The binder covers a largely hydrophobic patch of a DUF1330 domain-containing protein from Pseudomonadota, where a β-strand and neighbouring strand residues lie beside a helix. The binder is a nanobody, numbered sequentially along its chain, without an antibody numbering scheme. All structures and binding effects here are computed, not measured, and may be mistaken.

Target sequence: MSIEPTDEQLAALVERDGGGPINMLNLLKFKDLATYPDGSDADLSGRDAYLRYGVKVAELIAALGGAFVFSSEANTLVVGQSDLDWDMVVIVNYPSVQAFLEMTESQAYQDLYVHREAGLESQILLQC

Starting nanobody: QVQLVESGGGSVQAGGSLRLSCAASGSISSIMSMGWFRQAPGKEREGVAALNTFFGTTYYADSVKGRFTVSLDNAKNTVYLQMNSLKPEDTALYYCAAAKILYNGALNPKLYDYWGQGTQVTVSA

Computed backbone of the complex, before any changes:
């Protein structure tokens, strides 16, 4: 349902910042088909549209000293409730909250955002 | 079931090059990590190079950085290891491996689920 943080969530991230490395846990749900604003690539899967963003943002993450810690298909919900069958679990390490925020505010990141929006149905992003 | 078939091993003089191939087949859609491991006589199996099959990030052992390159051809489900500037200490049985989960420490052989039979690389002085 949501792929964007609220102002309250961003404020909490900054307020709770301890100043050191962080891990970002991602649960990702892809759209069945991509939804680009101009209607292009209507046959492309949401997963493949997201991948256009994903491979490039992985380069940005590496450049700032971050790393992928964990990547897996999400399979079986054993406890809890979710309206969504999550597709993928990813954990990314960042040197700091500041490094994460600077990346998301950068022009290089913003240029990739259209692919994320076209491919991603919903996301949970939990700072650990 | 995932099947991994290595090829491209052989003998070469120090300073030479070889390219290993690993063709993957079977239930490969959920594979998140693929890599190359090696075992010399009397030594433990060690990680050489690996990649995240979804995001494309690569990992290398310090002993091979700058000399070896791992890459993936998604259309052929084949992982390659280009080995340049080979040294006698690179002599080993080279294994391809795959995992459903990429962990930090992608070069840890204990974290891999599927293994090929291995291909021998021999580098003479």
């Amino acid at each position: 349902m949501s792929i964007e943080p609220t102002d309250e969530q961003l404020a909490a991230l900054v307020e709770r910042d301890g100043g050191g490395p962080i891990n970002m846990l991602n649960l990702l749900k892809f759209k069945d088909l991509a939804t680009y604003p101009d209607g292009s690539d209507a046959d492309l899967s949401g997963r493949d549209a997201y991948l256009r963003y994903g491979v490039k943002v992985a380069e940005l993450i590496a450049a700032l000293g971050g790393a992928f810690v964990f990547s897996s298909e999400a399979n079986t919900l054993v406890v809890g409730q979710s309206d969504l069958d999550w597709d993928m679990v990813v954990i990314v390490n960042y040197p700091s909250v500041q490094a994460f925020l600077e990346m998301t505010e950068s022009q290089a990141y913003q240029d990739l955002y259209v692919h994320r929006e076209a491919g991603l149905e919903s996301q949970i992003l939990l700072q650990c | 079931q995932v099947q991994l078939v290595e090829s491209g091993g052989g003998s070469v003089q120090a300073g030479g090059s070889l390219r290993l191939s690993c063709a993957a087949s079977g239930s490969i859609s959920s594979i998140m990590s693929m890599g190359w491991f090696r075992q010399a006589p009397g030594k433990e199996r060690e990680g050489v190079a690996a990649l995240n099959t979804f995001f494309g990030t690569t990992y290398y052992a310090d002993s091979v950085k700058g000399r070896f390159t791992v890459s993936l051809d998604n259309a052929k489900n084949t992982v390659y290891l280009q080995m340049n500037s080979l040294k006698p200490e690179d002599t080993a049985l080279y294994y391809c491996a795959a995992a459903k989960i990429l962990y930090n420490g992608a070069l840890n052989p204990k974290l891999y689920d599927y293994w090929g039979q291995g291909t021998q690389v021999t580098v003479s002085a």

At the start, the binder's CDR3 runs along the target strand, with backbone hydrogen bonds from Leu102 to Ser71 and from Asn104 to Val69, while Ile101 and Tyr103 lean on the target's Phe70. CDR2 reaches toward the helix through Phe54 and Phe55, and Met32 of CDR1 lies over target residues 71 to 73.

The first trial changes Phe54 to Pro in CDR2, and the design comes out ahead in the prediction. The phenylalanine touches the target's Arg47, Leu51 and Met88, whereas proline keeps only Leu51. Elsewhere, the binder's Phe55 gains the target's Leu51 and its Leu102 gains Phe70. A compact residue that stiffens the loop may let these side chains settle more closely. Pro54 is carried forward.

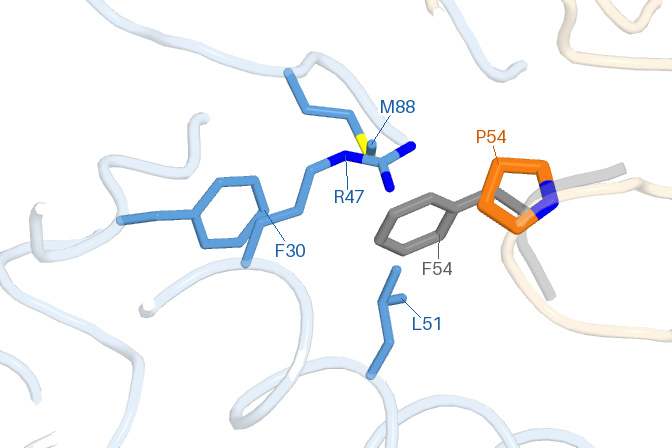
Phe54 to Pro near the target's Arg47, Leu51 and Met88, with the old side chain gray, the new one orange and target residues blue. Here and below, any dashes link polar atoms that lie close in one sampled model; the description keeps to bonds found in a majority of the models.

Met32 to His, in CDR1, is predicted to be strongly deleterious. Methionine lies against the target's Ser71, Ser72 and Glu73, but with histidine the model finds no reliable way to place this design on the target. There are thus no new contacts to explain the loss, and methionine stays.

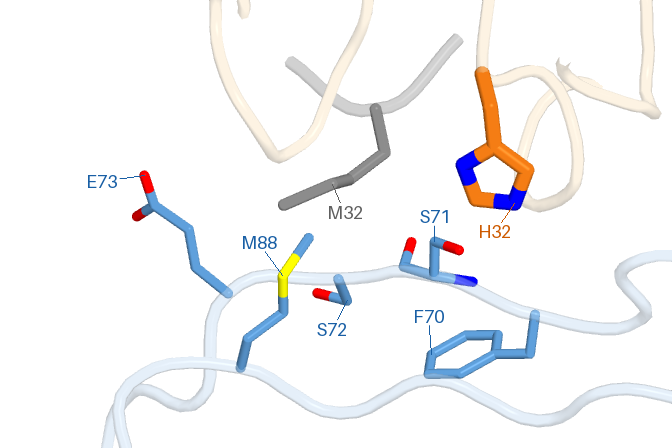
Met32 to His beside the target's Ser71, Ser72, Glu73 and Met88.

In CDR3, Leu102 to Ile falls far behind in the prediction. Isoleucine keeps the backbone hydrogen bond to the target's Ser71 and rests against that residue, but gives up leucine's contacts with Phe68 and Phe70. The binder's Ile101 also loses Ser72, and Asn104 no longer nestles against Val69. Branching at the β-carbon probably puts bulk too near the backbone and too far from the aromatic rings.

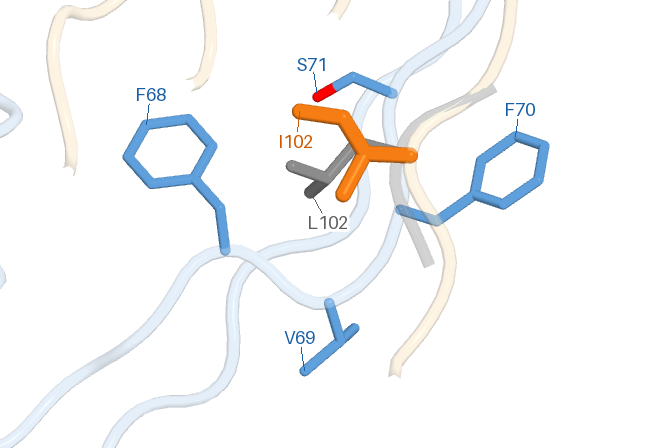
Leu102 to Ile along the target strand from Phe68 to Ser71.

Changing Pro54 to Asn is expected to hurt. Asparagine trades the contact with the target's Leu51 for a hydrogen bond to Arg47. The binder's Phe55 picks up Tyr50, but Leu102 loses both Phe68 and Phe70. The polar bond apparently does not repay the lost hydrophobic contact, so proline remains.

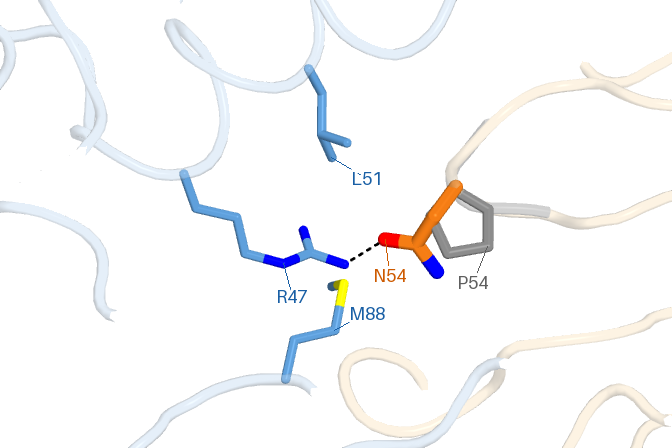
Pro54 to Asn near the target's Arg47, Leu51 and Met88.

With Met32 to Trp, the design comes out far behind in the prediction. Methionine's fit over the target's Ser71, Ser72 and Glu73 gives way to an uncertain placement of the whole binder. The large indole may be hard to accommodate so near the strand, though no contacts are available to confirm that.

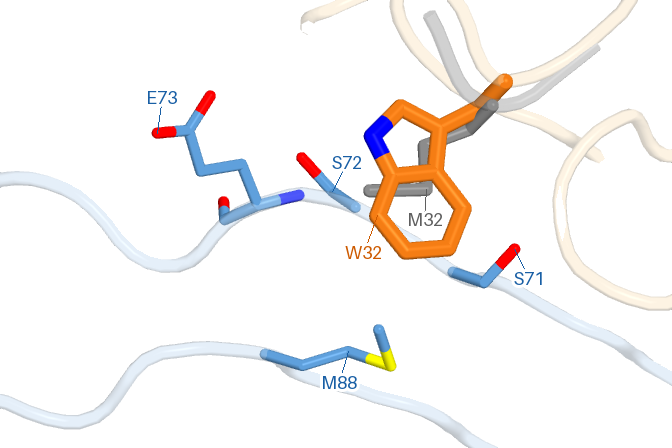
Met32 to Trp beside the target's Ser71, Ser72, Glu73 and Met88.

Phe55 to Ser, in CDR2, is expected to hurt badly. The ring bridges the target's helix, at Leu51 and Gly54, and its strands, at Phe68, Met88 and Val90. With serine, no dependable binding arrangement emerges. A small polar side chain presumably leaves this hydrophobic hollow unfilled.

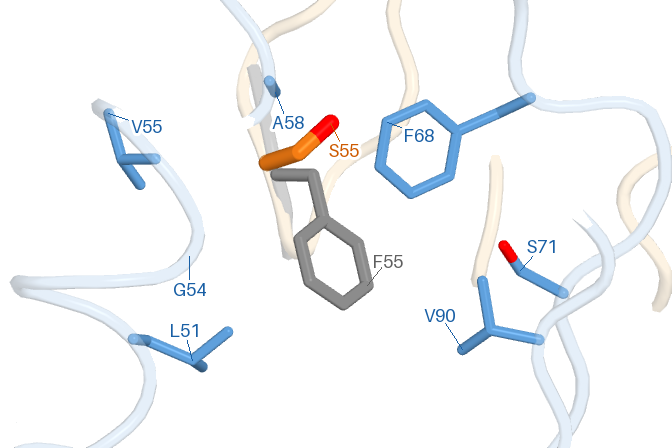
Phe55 to Ser, laid onto the earlier design's pose, among the target's Leu51, Gly54, Phe68 and Val90.

The prediction puts Asn104 to Thr, in CDR3, behind the best design so far. Both residues pair with the target's Val69 through the backbone. Threonine adds a hydrogen bond to that same backbone but no longer lies snugly against the valine. Close fit may matter more here than an extra polar bond.

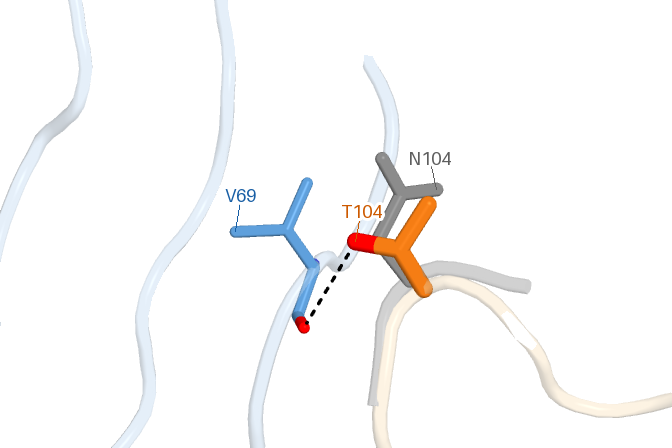
Asn104 to Thr next to the target's Val69.

Leu102 to Phe is predicted to be beneficial. The backbone hydrogen bond to the target's Ser71 survives, as do the contacts with Phe68 and Phe70, and the residue now also touches Val69 and Ser71. A broad, flat ring seems to cover this aromatic stretch more fully than leucine. The best design so far now carries Pro54 and Phe102.

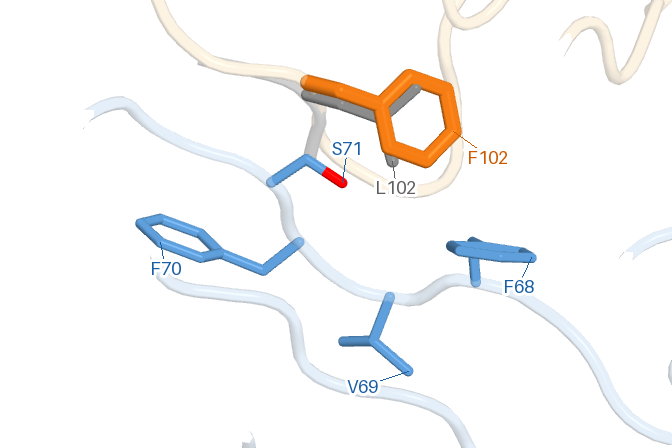
Leu102 to Phe against the target's Phe68, Val69, Phe70 and Ser71.

Tyr59 to Glu, in CDR2, is predicted to be neutral. Tyrosine only grazes the target's Phe68, and glutamate makes no lasting contact. The position seems too peripheral for even a new charge to matter much, and tyrosine is retained.

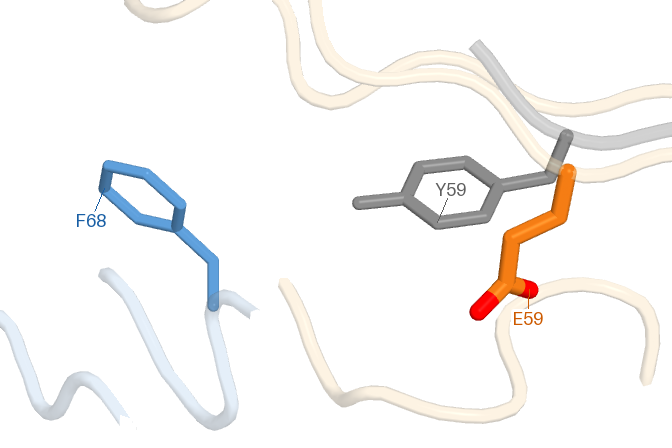
Tyr59 to Glu near the target's Phe68.

Met32 to His is tried again, now alongside Phe102, and comes out ahead in the prediction. Like methionine in this design, histidine touches the target's Ser71, Ser72, Glu73 and Met88. It adds hydrogen bonds to Ser71 and Glu73 and to the backbone of Ser72 and Glu73, while the binder's Phe102 loses its close fit against Ser71 but keeps the backbone bond. Imidazole can both donate and accept hydrogen bonds, which suits this polar end of the strand.

Only position 102 differs from the earlier histidine trial, so the predicted benefit depends on context. Perhaps Phe102 steadies the binder enough for histidine to find its partners. His32 joins the best design so far.

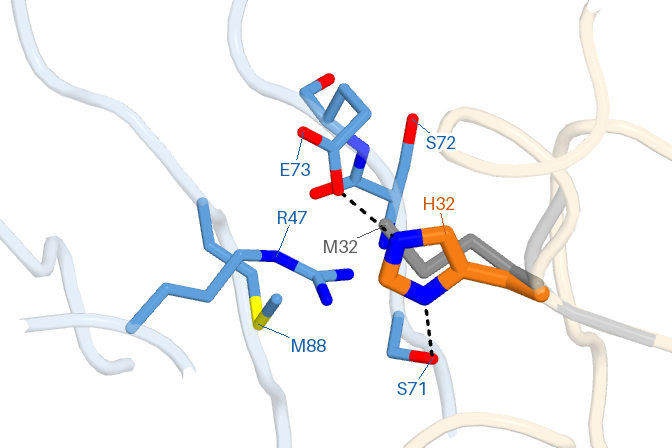
Met32 to His with the target's Arg47, Ser71, Ser72, Glu73 and Met88.

Phe102 to Met is predicted to be deleterious. Methionine preserves the backbone bond to the target's Ser71 and still reaches Phe68 and Phe70, but loses Val69. This is the same set of contacts leucine made, suggesting that a flexible hydrophobic chain only partly substitutes for the ring.

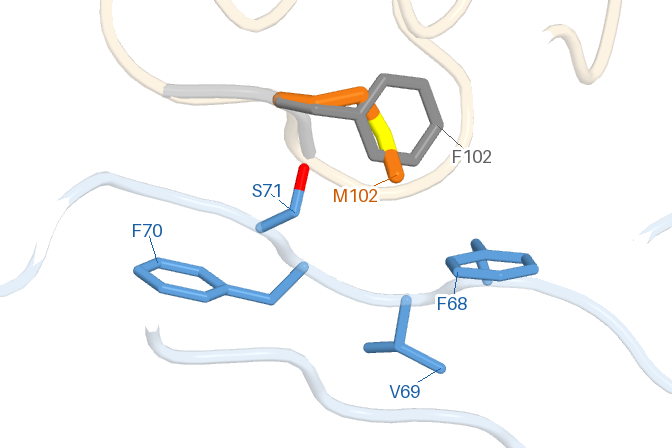
Phe102 to Met along the target strand from Phe68 to Ser71.

One residue earlier in CDR3, Ile101 to Leu lands far behind in the prediction. Isoleucine sits against the target's Phe70 and Ser72, while the leucine variant cannot be placed with confidence. The two side chains are equally large and similarly hydrophobic, so shape or backbone preference is the likely cause. β-branching favors an extended chain, which may be useful here.

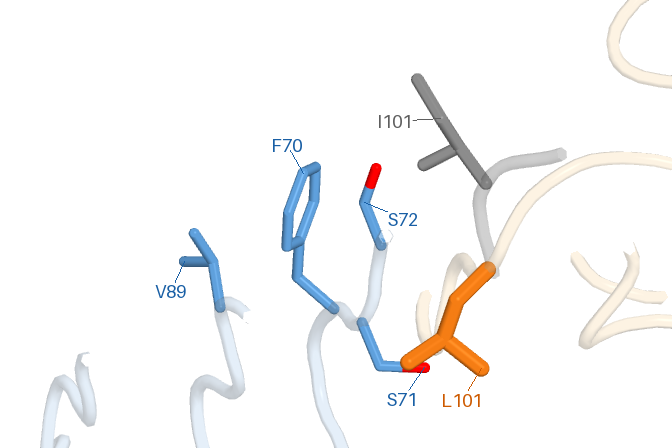
Ile101 to Leu, laid onto the earlier design's pose, near the target's Phe70, Ser71, Ser72 and Val89.

In CDR2, Thr57 to Arg is expected to hurt. Arginine keeps threonine's contact with the target's Phe68 and extends to Ala58 on the helix, so the contacts alone do not explain the decline. One possibility is the cost of holding a long, charged side chain against nonpolar residues without a salt bridge.

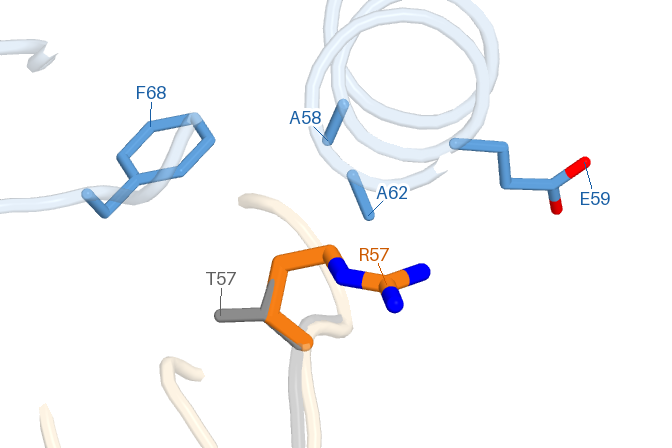
Thr57 to Arg near the target's Ala58, Glu59, Ala62 and Phe68.

For Phe55 to Leu, the predicted effect is strongly deleterious. Leucine still touches the target's Gly54 and Phe68 but loses Leu51, Met88 and Val90. Taken with the serine result, this suggests that the hollow needs the reach of the ring as well as its hydrophobicity.

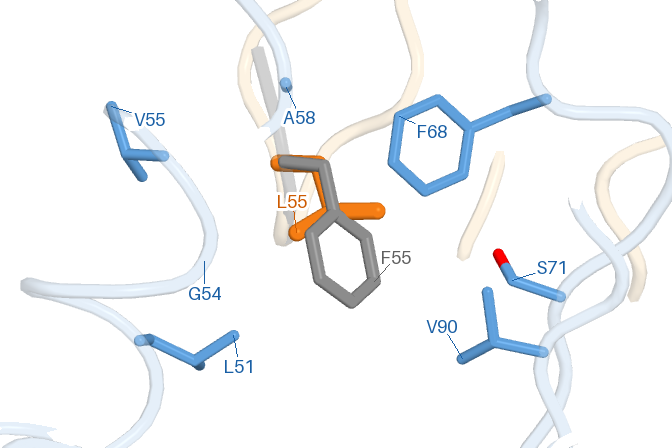
Phe55 to Leu among the target's Leu51, Gly54, Phe68 and Val90.

Asn52 to His, also in CDR2, comes out about level in the prediction. Histidine maintains the hydrogen bond to the target's Ser71 and adds contact with Phe68, to no clear advantage. The shared bond may be what this position mainly supplies, and asparagine stays.

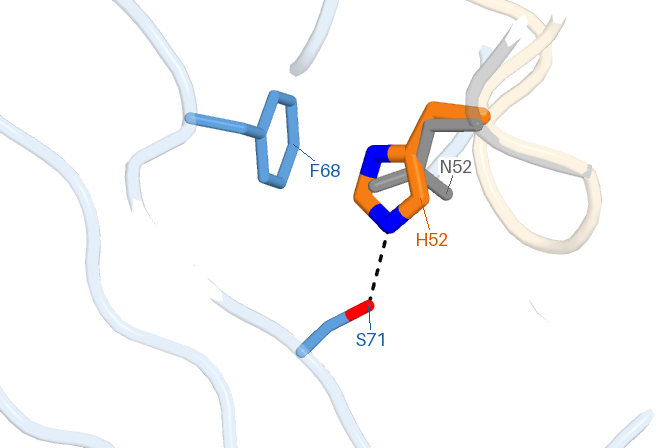
Asn52 to His beside the target's Phe68 and Ser71.

Phe102 to Val is expected to hurt severely. Phenylalanine spans the target's Phe68, Val69 and Phe70, whereas valine leaves the model with no settled placement for the binder. Like isoleucine, valine is β-branched, and it is smaller still, so it probably cannot reach across the aromatic surface.

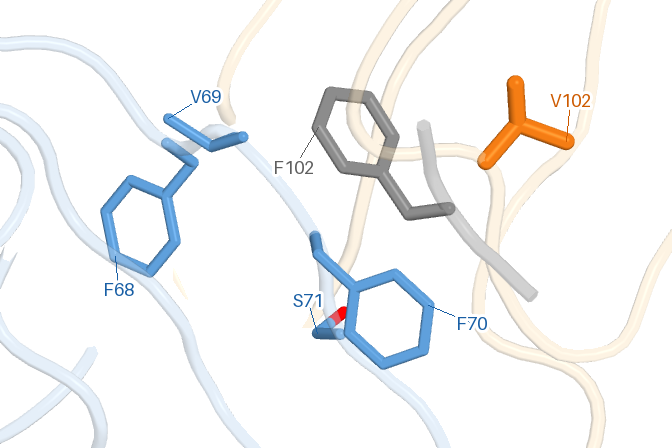
Phe102 to Val, laid onto the earlier design's pose, along the target strand from Phe68 to Ser71.

The best design overall combines Phe54 to Pro, Leu102 to Phe and Met32 to His. It comes out far ahead of the starting nanobody in the prediction, with a confidently modelled interface.

Final nanobody: QVQLVESGGGSVQAGGSLRLSCAASGSISSIHSMGWFRQAPGKEREGVAALNTPFGTTYYADSVKGRFTVSLDNAKNTVYLQMNSLKPEDTALYYCAAAKIFYNGALNPKLYDYWGQGTQVTVSA

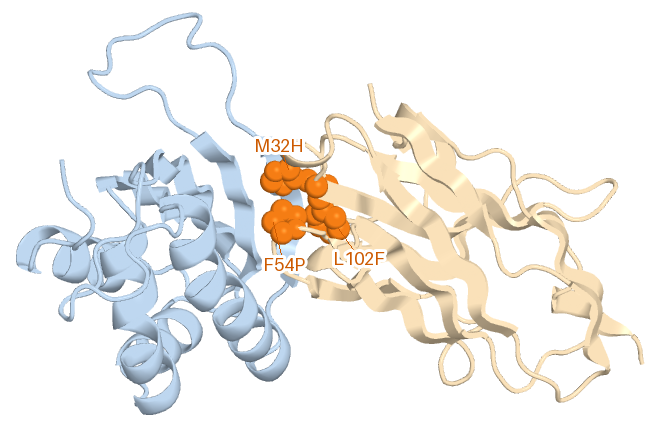
The final complex, with the target pale blue, the binder pale orange and side chains that differ from the start as orange spheres.

The predictions favor a binder that pairs its CDR3 backbone with the target's Val69 and Ser71 and covers the surrounding hydrophobic surface with well-fitted side chains. Phenylalanine is preferred at binder position 55, between helix and strands, and at 102, across the target's Phe68 and Phe70. Around these, the favored binder residues are isoleucine at 101, asparagine at 104, threonine at 57 and a compact proline at 54. At the polar end of the strand, the predictions favor histidine at 32, provided Phe102 is present, while either asparagine or histidine at 52 can bond to the target's Ser71.

They argue against smaller side chains at 55, β-branching at 102, leucine at 101, arginine at 57 and tryptophan at 32, the last tried only with Leu102. Exchanging a snug contact for a hydrogen bond, as at 54 and 104, is also predicted to be a poor trade on this surface.